Biochemist: The target is a peptidase A2 domain-containing protein from Pleurotus.

Its sequence is: MSATRDPNKECIVAAPTQSLRIIRPIFNNRYEVECILDTGSQIIAMRRDVFDNLGLLIDIDKFITMESANLSSNQTIGLAHNVKMSLGPVDLYVQAQIVNDAPYEVLLGRPFFCLTSAVTRNYPDGRQDLTIHDPNSSRRFLIPTFKRVHRSREPKEHF

The starting minibinder is: PITERQFEEALEDQREFLDERYPDWVILGVEVEPYYGGIDLVIVHVRESDGEEFYAFKVVRYEQ

Backbone model:
């Protein structure tokens, strides 16, 4: 008698990468801005050029020092208070640290997720559902998220 | 500003889309939101599931 094993049991494995998800709110009733959803960030950050175009005031005394994965430290320029961002009928007000050099326009960290009592659901194909509560009403909204790419000609066939 | 025709077409288009693809969702109303360069029509939808209401929206953008 011999023992046999089944050495080729297939299993589902993770992809080597998965794109971050974005949403596109209107800031300060002016411009649509691409915002990365990042539950690993303790702040909301906005790149300097985006801040400049919005005509916002900044509190330079409220800068912070950021640490990066490259072990470097960078100071933010300051804090923009109560920046309005609109997701359709939902108006949200956030505190944004203004940064000089970032590979993104806006990064939405934990302050956004806490403000909106957000729930995310991730799918094997990389899609993400985002549900938020409007902090100023009892309404719960389903927010579409998008892949961070340059394919503006391929709209999704859902909200 | 948008015309009444543009407004009606946007609503009709969205109603047809929901009827075909998402029949449980009902249009609740429309909000007009200005932004630099134009306006957004924000068409708000609601669905009820298990005694809870869920909201969603579609933005139709008109540039100046």

Structural biologist: Every structure and every effect on binding here is a computed prediction, not a measurement.

Biochemist: What does Y36E do to the binder?

Structural biologist: Y36, on the first strand, rests against target R30 and Y31 and makes backbone hydrogen bonds with N29 and R30. The replacement is predicted to impair binding severely. The mutant cannot be placed reliably on the target, which suggests that the ring helps seat this strand.

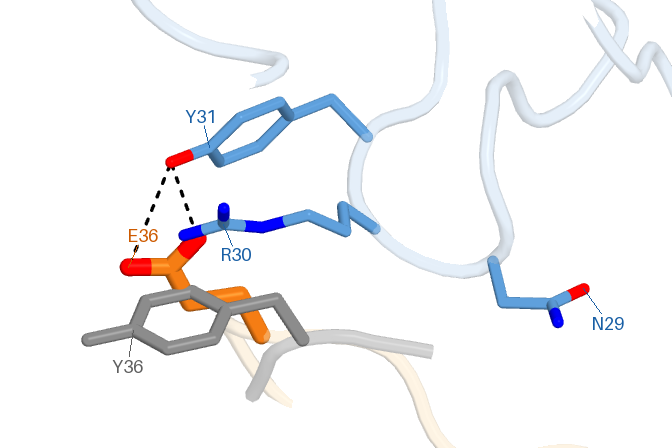
Binder Y36E near target N29, R30 and Y31, with the old side chain gray, the new one orange and target residues blue. These views use one predicted model apiece and draw its polar contacts as dashes; the text counts only contacts that most of the models share.

Biochemist: And V44A, on the starting design?

Structural biologist: V44, on the second strand, touches target P89. Alanine comes out ahead in the prediction, and this mutant becomes the incumbent. A44 has no stable contact, but the binder shifts, bringing its F17 against target L142 and P144 while its L18 and Y22 leave target F159. The smaller side chain may permit a better seating.

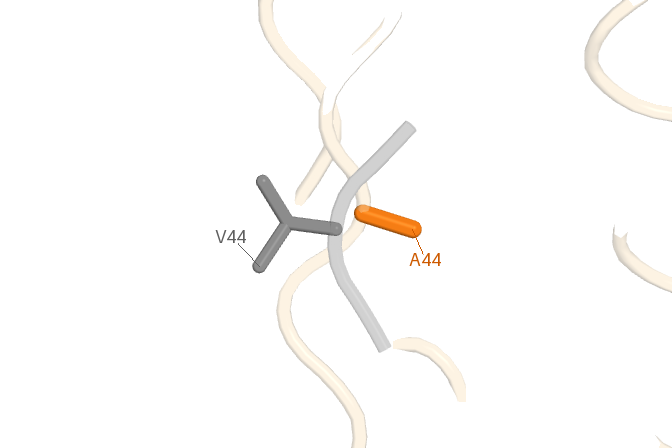
Binder V44A, with the old binder laid onto the new pose.

Biochemist: What about L41N?

Structural biologist: L41, also on the second strand, lies against the target's G88 and P89 loop. The replacement is expected to enhance affinity and is kept. Asparagine preserves that packing and adds a hydrogen bond to the G88 backbone, while binder F57 gains target F141. A compact amide probably suits the exposed backbone of this loop.

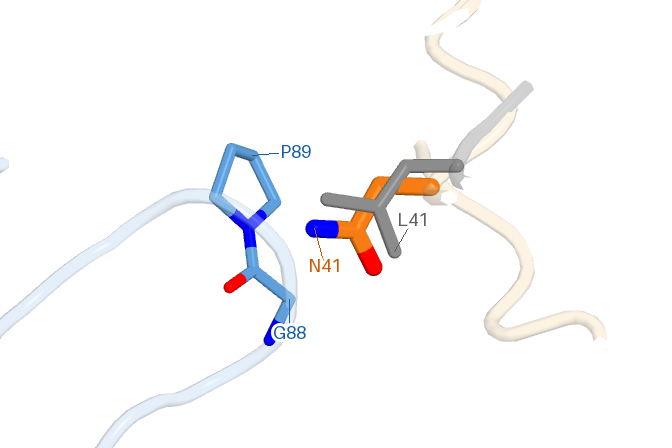
Binder L41N beside target G88 and P89.

Biochemist: Does E48D matter?

Structural biologist: E48, on the second strand, has no lasting contact with the target. Predicted binding is about the same, so the incumbent stays. Aspartate finds no partner either, and the contacts gained and lost elsewhere seem to balance.

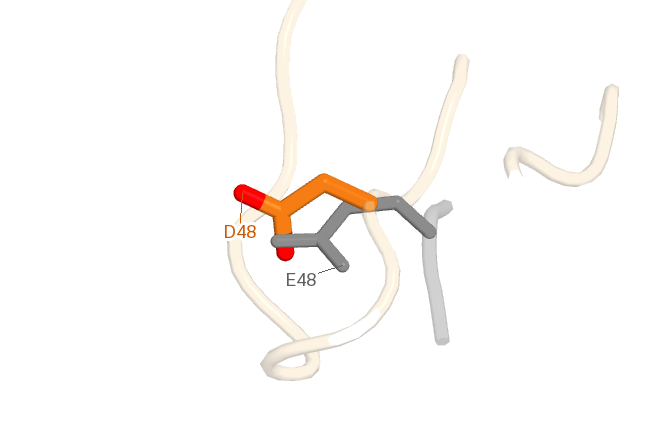
The binder's E48D site.

Biochemist: How does V59P fare?

Structural biologist: V59, on the third strand, only grazes target G88. The calculation strongly disfavors this mutant. Proline makes no stable contact, binder N41 loses its bond to target G88, and binder F54 leaves target L142. The harm may come indirectly, from how this particular design adjusts around proline.

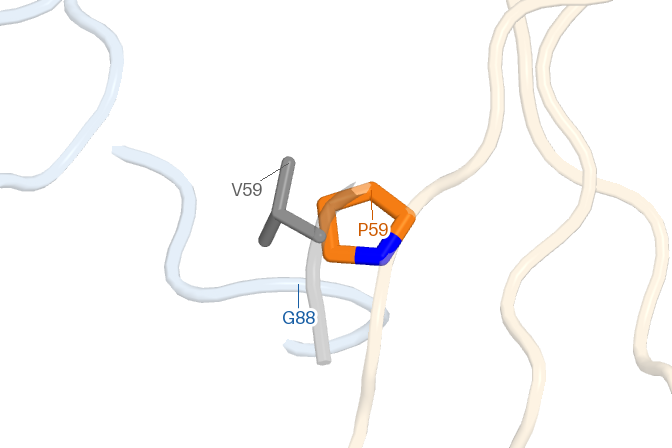
Binder V59P near target G88.

Biochemist: What about F17V and F54W together?

Structural biologist: F17, on the helix, covers target L142 and P144, and F54, on the third strand, meets target R140 and L142. The pair comes out far behind in the prediction. V17 loses its contacts, W54 keeps both partners, and binder N41's bond to the target loop disappears. Lost helix packing is a plausible cause, but the two replacements are not separated.

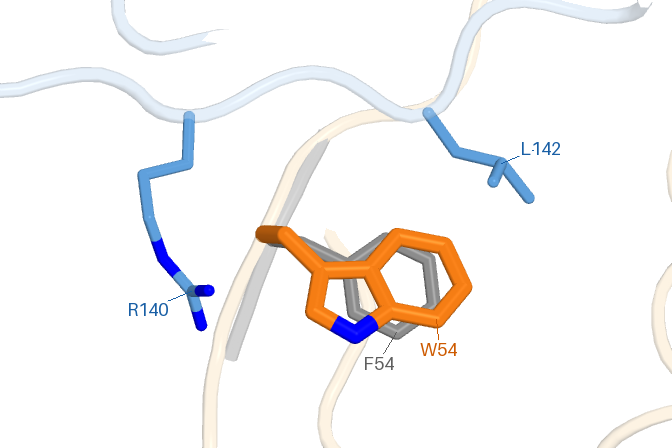
Binder F54W with target R140 and L142.

Biochemist: And Y35D?

Structural biologist: Y35, on the first strand, leans on target S86 and hydrogen bonds to it and to N29. This mutant is less likely to bind, by the model. Aspartate merely brushes target G88, and binder N41 loses its hydrogen bond. The short acid probably cannot reach across the surface that tyrosine covers.

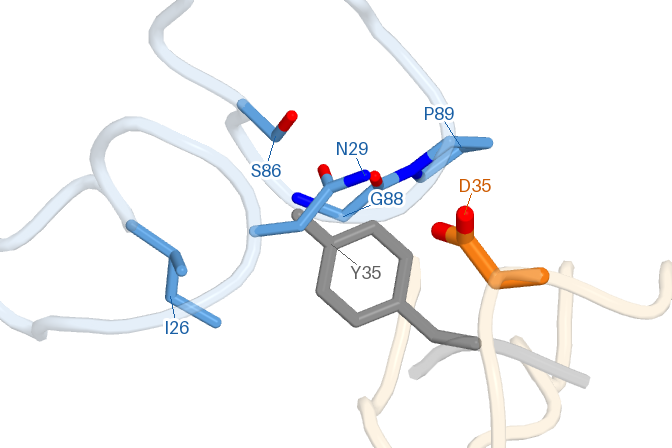
Binder Y35D among target I26, N29, S86, G88 and P89.

Biochemist: What happens with E33M?

Structural biologist: E33, on the same strand, makes only glancing contact with target P89. The replacement is expected to reduce affinity. Methionine settles onto P89, but binder N41 loses its own packing there, so the new contact may displace a more useful one.

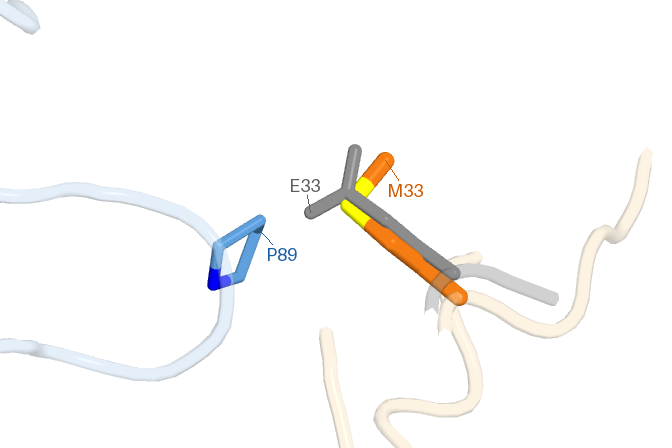
Binder E33M beside target P89.

Biochemist: How about P1M with N41L?

Structural biologist: P1, at the binder's tip, has no regular partner, while N41 sits on target G88 and P89 and bonds to the G88 backbone. Together the replacements are predicted to impair binding greatly. M1 stays free, and leucine keeps the packing without the hydrogen bond. Binder Y35 and E53 lose hydrogen bonds too. The earlier L41N result points to position 41, though P1M may contribute.

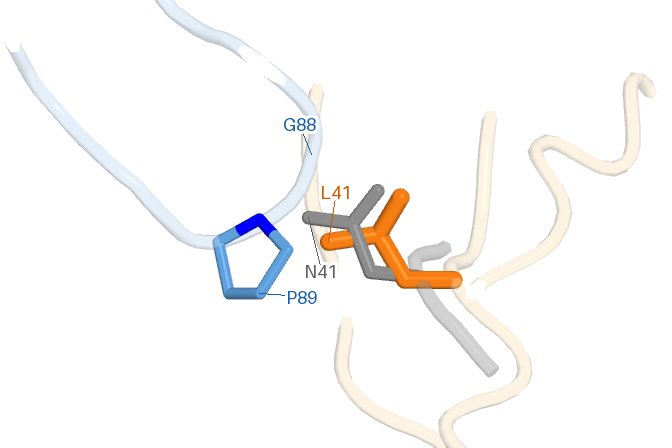
Binder N41L against target G88 and P89.

Biochemist: What does R21M do?

Structural biologist: R21, on the helix, forms a salt bridge with target D129 but also lies near the positive R127. Methionine comes out behind in the prediction. It only skims target Y123, R127, Q128 and D129, and binder N41 and F54 lose contacts. The salt bridge seems to be worth more than relief from the nearby like charge.

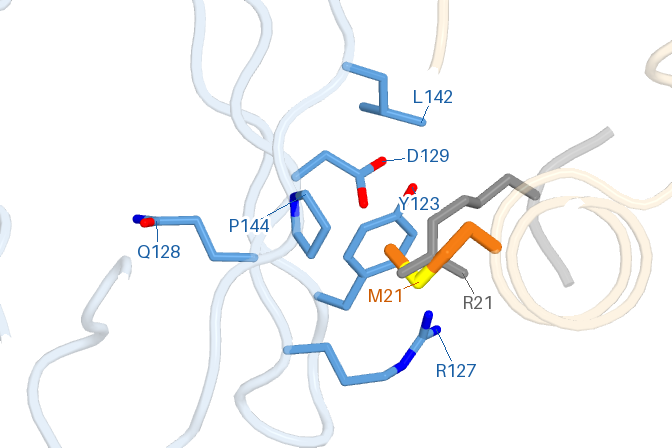
Binder R21M with target Y123, R127, Q128 and D129.

Biochemist: And D24N?

Structural biologist: D24 sits in the loop after the helix, with no persistent target contact. The calculation favors the replacement, which joins the incumbent. Asparagine has no partner either, so the contacts do not explain the gain.

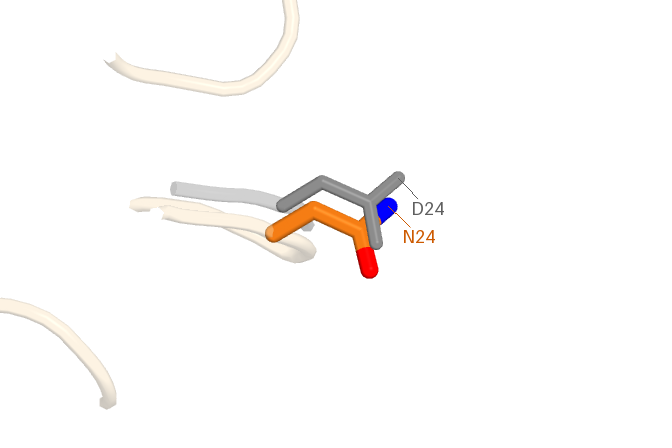
The binder's D24N site.

Biochemist: What about Y55R?

Structural biologist: Y55, on the third strand, lies against target R139 and F141, while its backbone pairs with R140 and L142. Arginine is predicted to impair binding. Those contacts persist, and binder E33 gains a salt bridge to target R139, but R55 puts a positive charge beside that same residue. Repulsion, loss of the ring or both could be responsible.

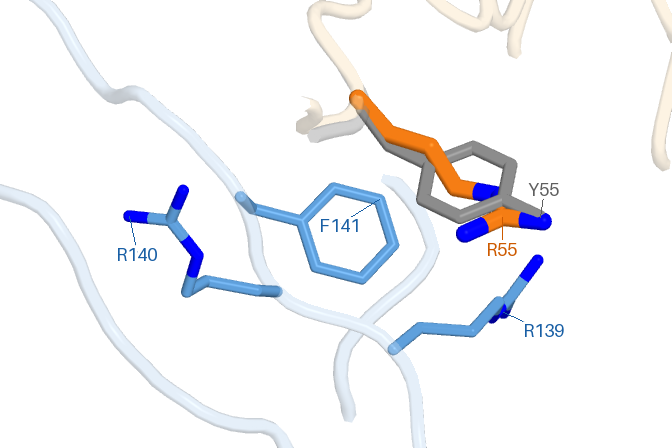
Binder Y55R beside target R139, R140 and F141.

Biochemist: And the opposite charge, Y55D?

Structural biologist: It replaces the same tyrosine over target R139 and F141, and is expected to reduce affinity sharply. Aspartate forms a salt bridge with R139 and keeps the backbone pairing and F141 contact, while binder Y35 and N41 lose contacts. Since both charges lose, the broad aromatic surface is probably what counts here.

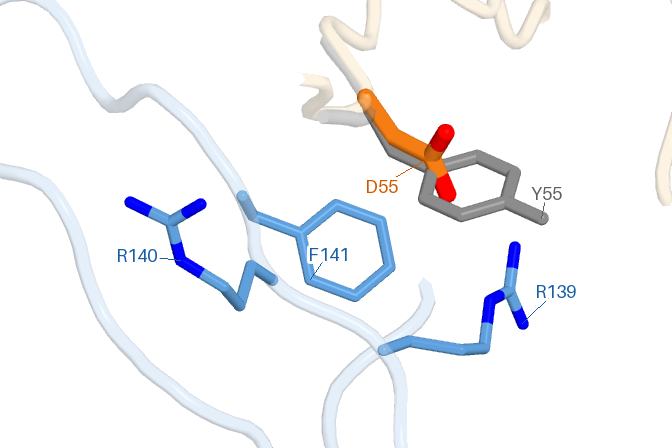
Binder Y55D beside target R139, R140 and F141.

Biochemist: How does F54Q fare?

Structural biologist: F54 spans target R140 and L142. By the model, the mutant is much less likely to bind. Glutamine retains R140 but gives up L142, suggesting that this leucine needs a nonpolar partner.

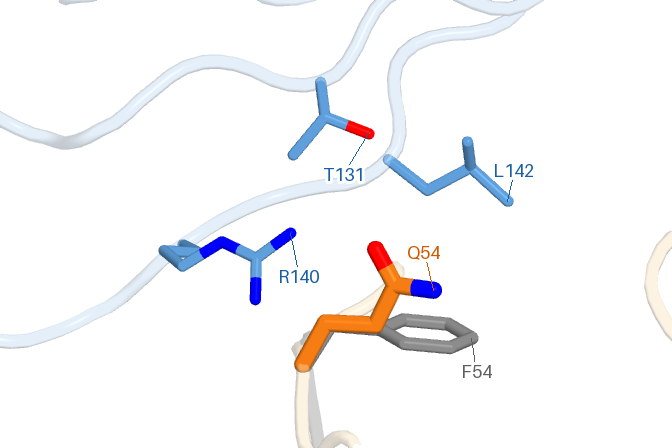
Binder F54Q with target T131, R140 and L142.

Biochemist: What about Y22F plus A56V?

Structural biologist: Y22, just past the helix, rests on target L142, and A56, on the third strand, lightly touches target F141 and L142. The pair is predicted to improve binding, and both are carried forward. The contacts stay the same and offer no explanation. Phenylalanine may suit the nonpolar patch and valine may stabilize the strand, but neither can be credited alone.

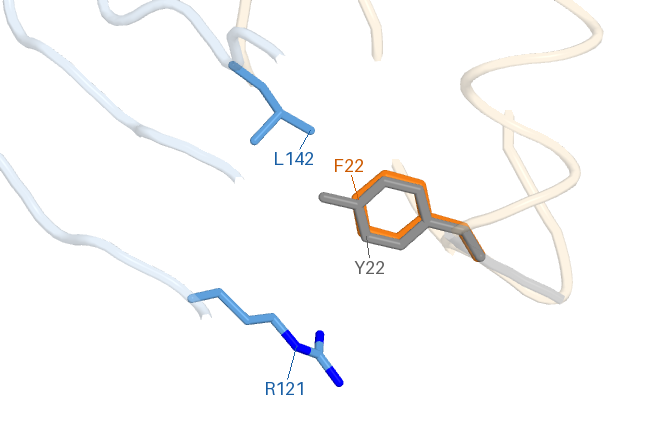
Binder Y22F near target R121 and L142.

Biochemist: And N41Y?

Structural biologist: N41 still lies on target G88 and P89, bonded to the G88 backbone. Tyrosine is disfavored by the calculation. It makes the same kinds of contact, and binder E33 and Y35 even gain polar ones, so the hydrogen bond alone does not account for asparagine's advantage. Its compact size may matter too.

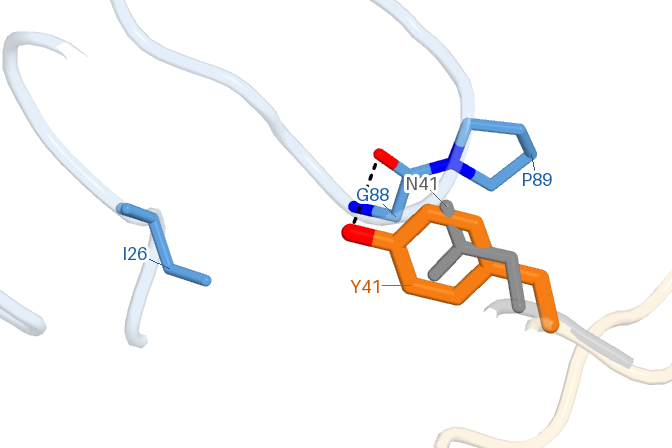
Binder N41Y with target I26, G88 and P89.

Biochemist: What does V59P do in the present incumbent?

Structural biologist: V59 again just brushes target G88. This time the mutant comes out about level in the prediction, and valine stays. Proline has no stable contact, but the rest of the interface holds. The intervening D24N, Y22F and A56V replacements may have made the binder more tolerant.

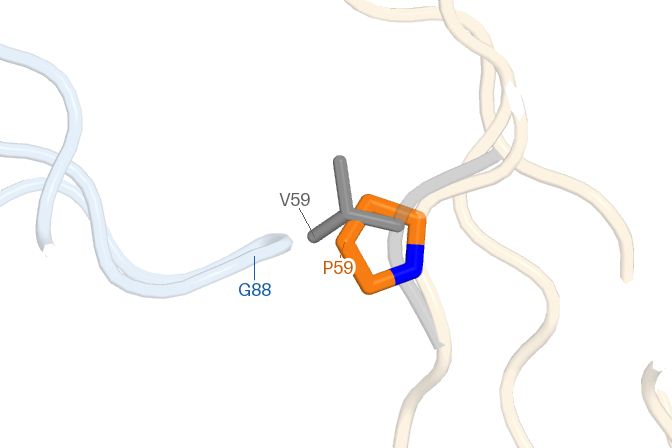
Binder V59P beside target G88.

Biochemist: How about E52N?

Structural biologist: E52, on the third strand, forms a salt bridge with target R140. Expected affinity is essentially unchanged, so the incumbent stands. Asparagine hardly reaches R140, which suggests that this bridge contributes little.

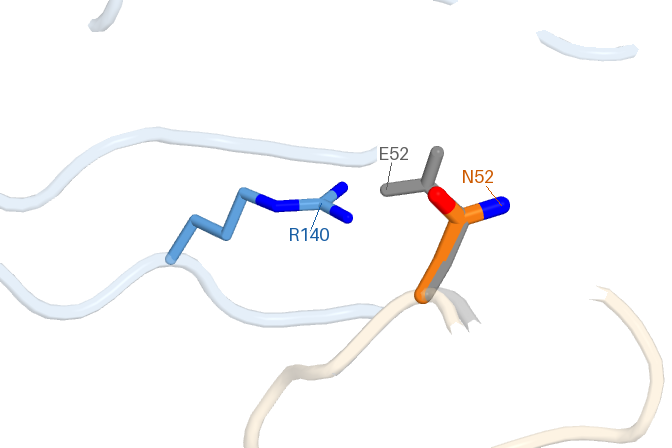
Binder E52N near target R140.

Biochemist: And F17R?

Structural biologist: F17 presses against target L142 and P144. The mutant falls far behind in the prediction. Arginine keeps P144 but loses L142, although binder Y35 gains a hydrogen bond to target N29. A charged side chain is probably a poor cover for this nonpolar patch.

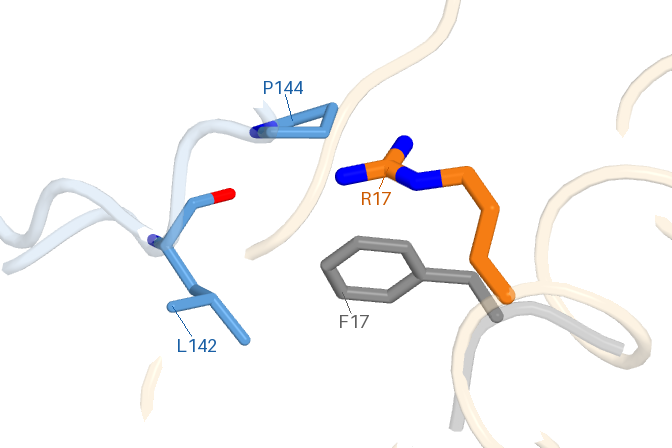
Binder F17R with target L142 and P144.

Biochemist: Which design is best overall?

Structural biologist: The one carrying Y22F, D24N, L41N, V44A and A56V. It is predicted to bind far better than the start, with a confidently modelled interface.

Its sequence is: PITERQFEEALEDQREFLDERFPNWVILGVEVEPYYGGIDNVIAHVRESDGEEFYVFKVVRYEQ

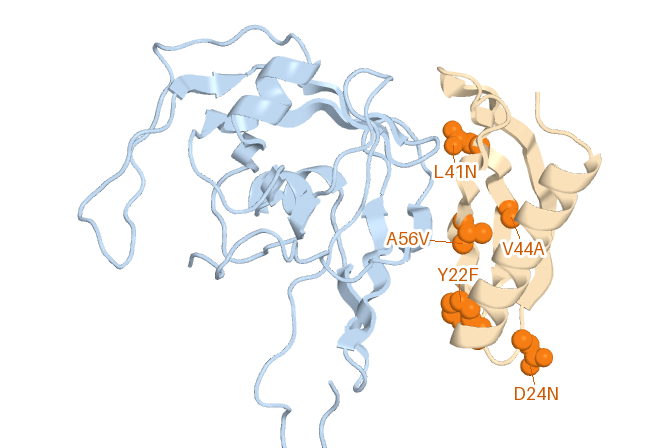
The final complex, with the target pale blue, the binder pale orange and side chains that differ from the start as orange spheres.

Biochemist: So what does this target want from a binder?

Structural biologist: The predictions favor a strand that pairs with the target backbone at R140 and L142, surrounded by aromatic side chains. Binder F17, F22 and F54 gather around target L142, binder Y55 covers target R139 and F141, and binder F57 reaches from the target's G88 and P89 loop to F141 and I143.

On that loop they prefer asparagine at binder position 41 over leucine or tyrosine. They also favor a small alanine at binder position 44, tyrosines at 35 and 36 near target S86 and N29, and arginine at 21 opposite target D129. Binder positions 48 and 52 tolerate the conservative replacements tried.

They disfavor trading the binder's interface aromatics for charged or polar side chains, even when a new salt bridge forms. Methionine at position 33 also loses despite its added packing, and proline at 59 is a risk that depends on the surrounding sequence.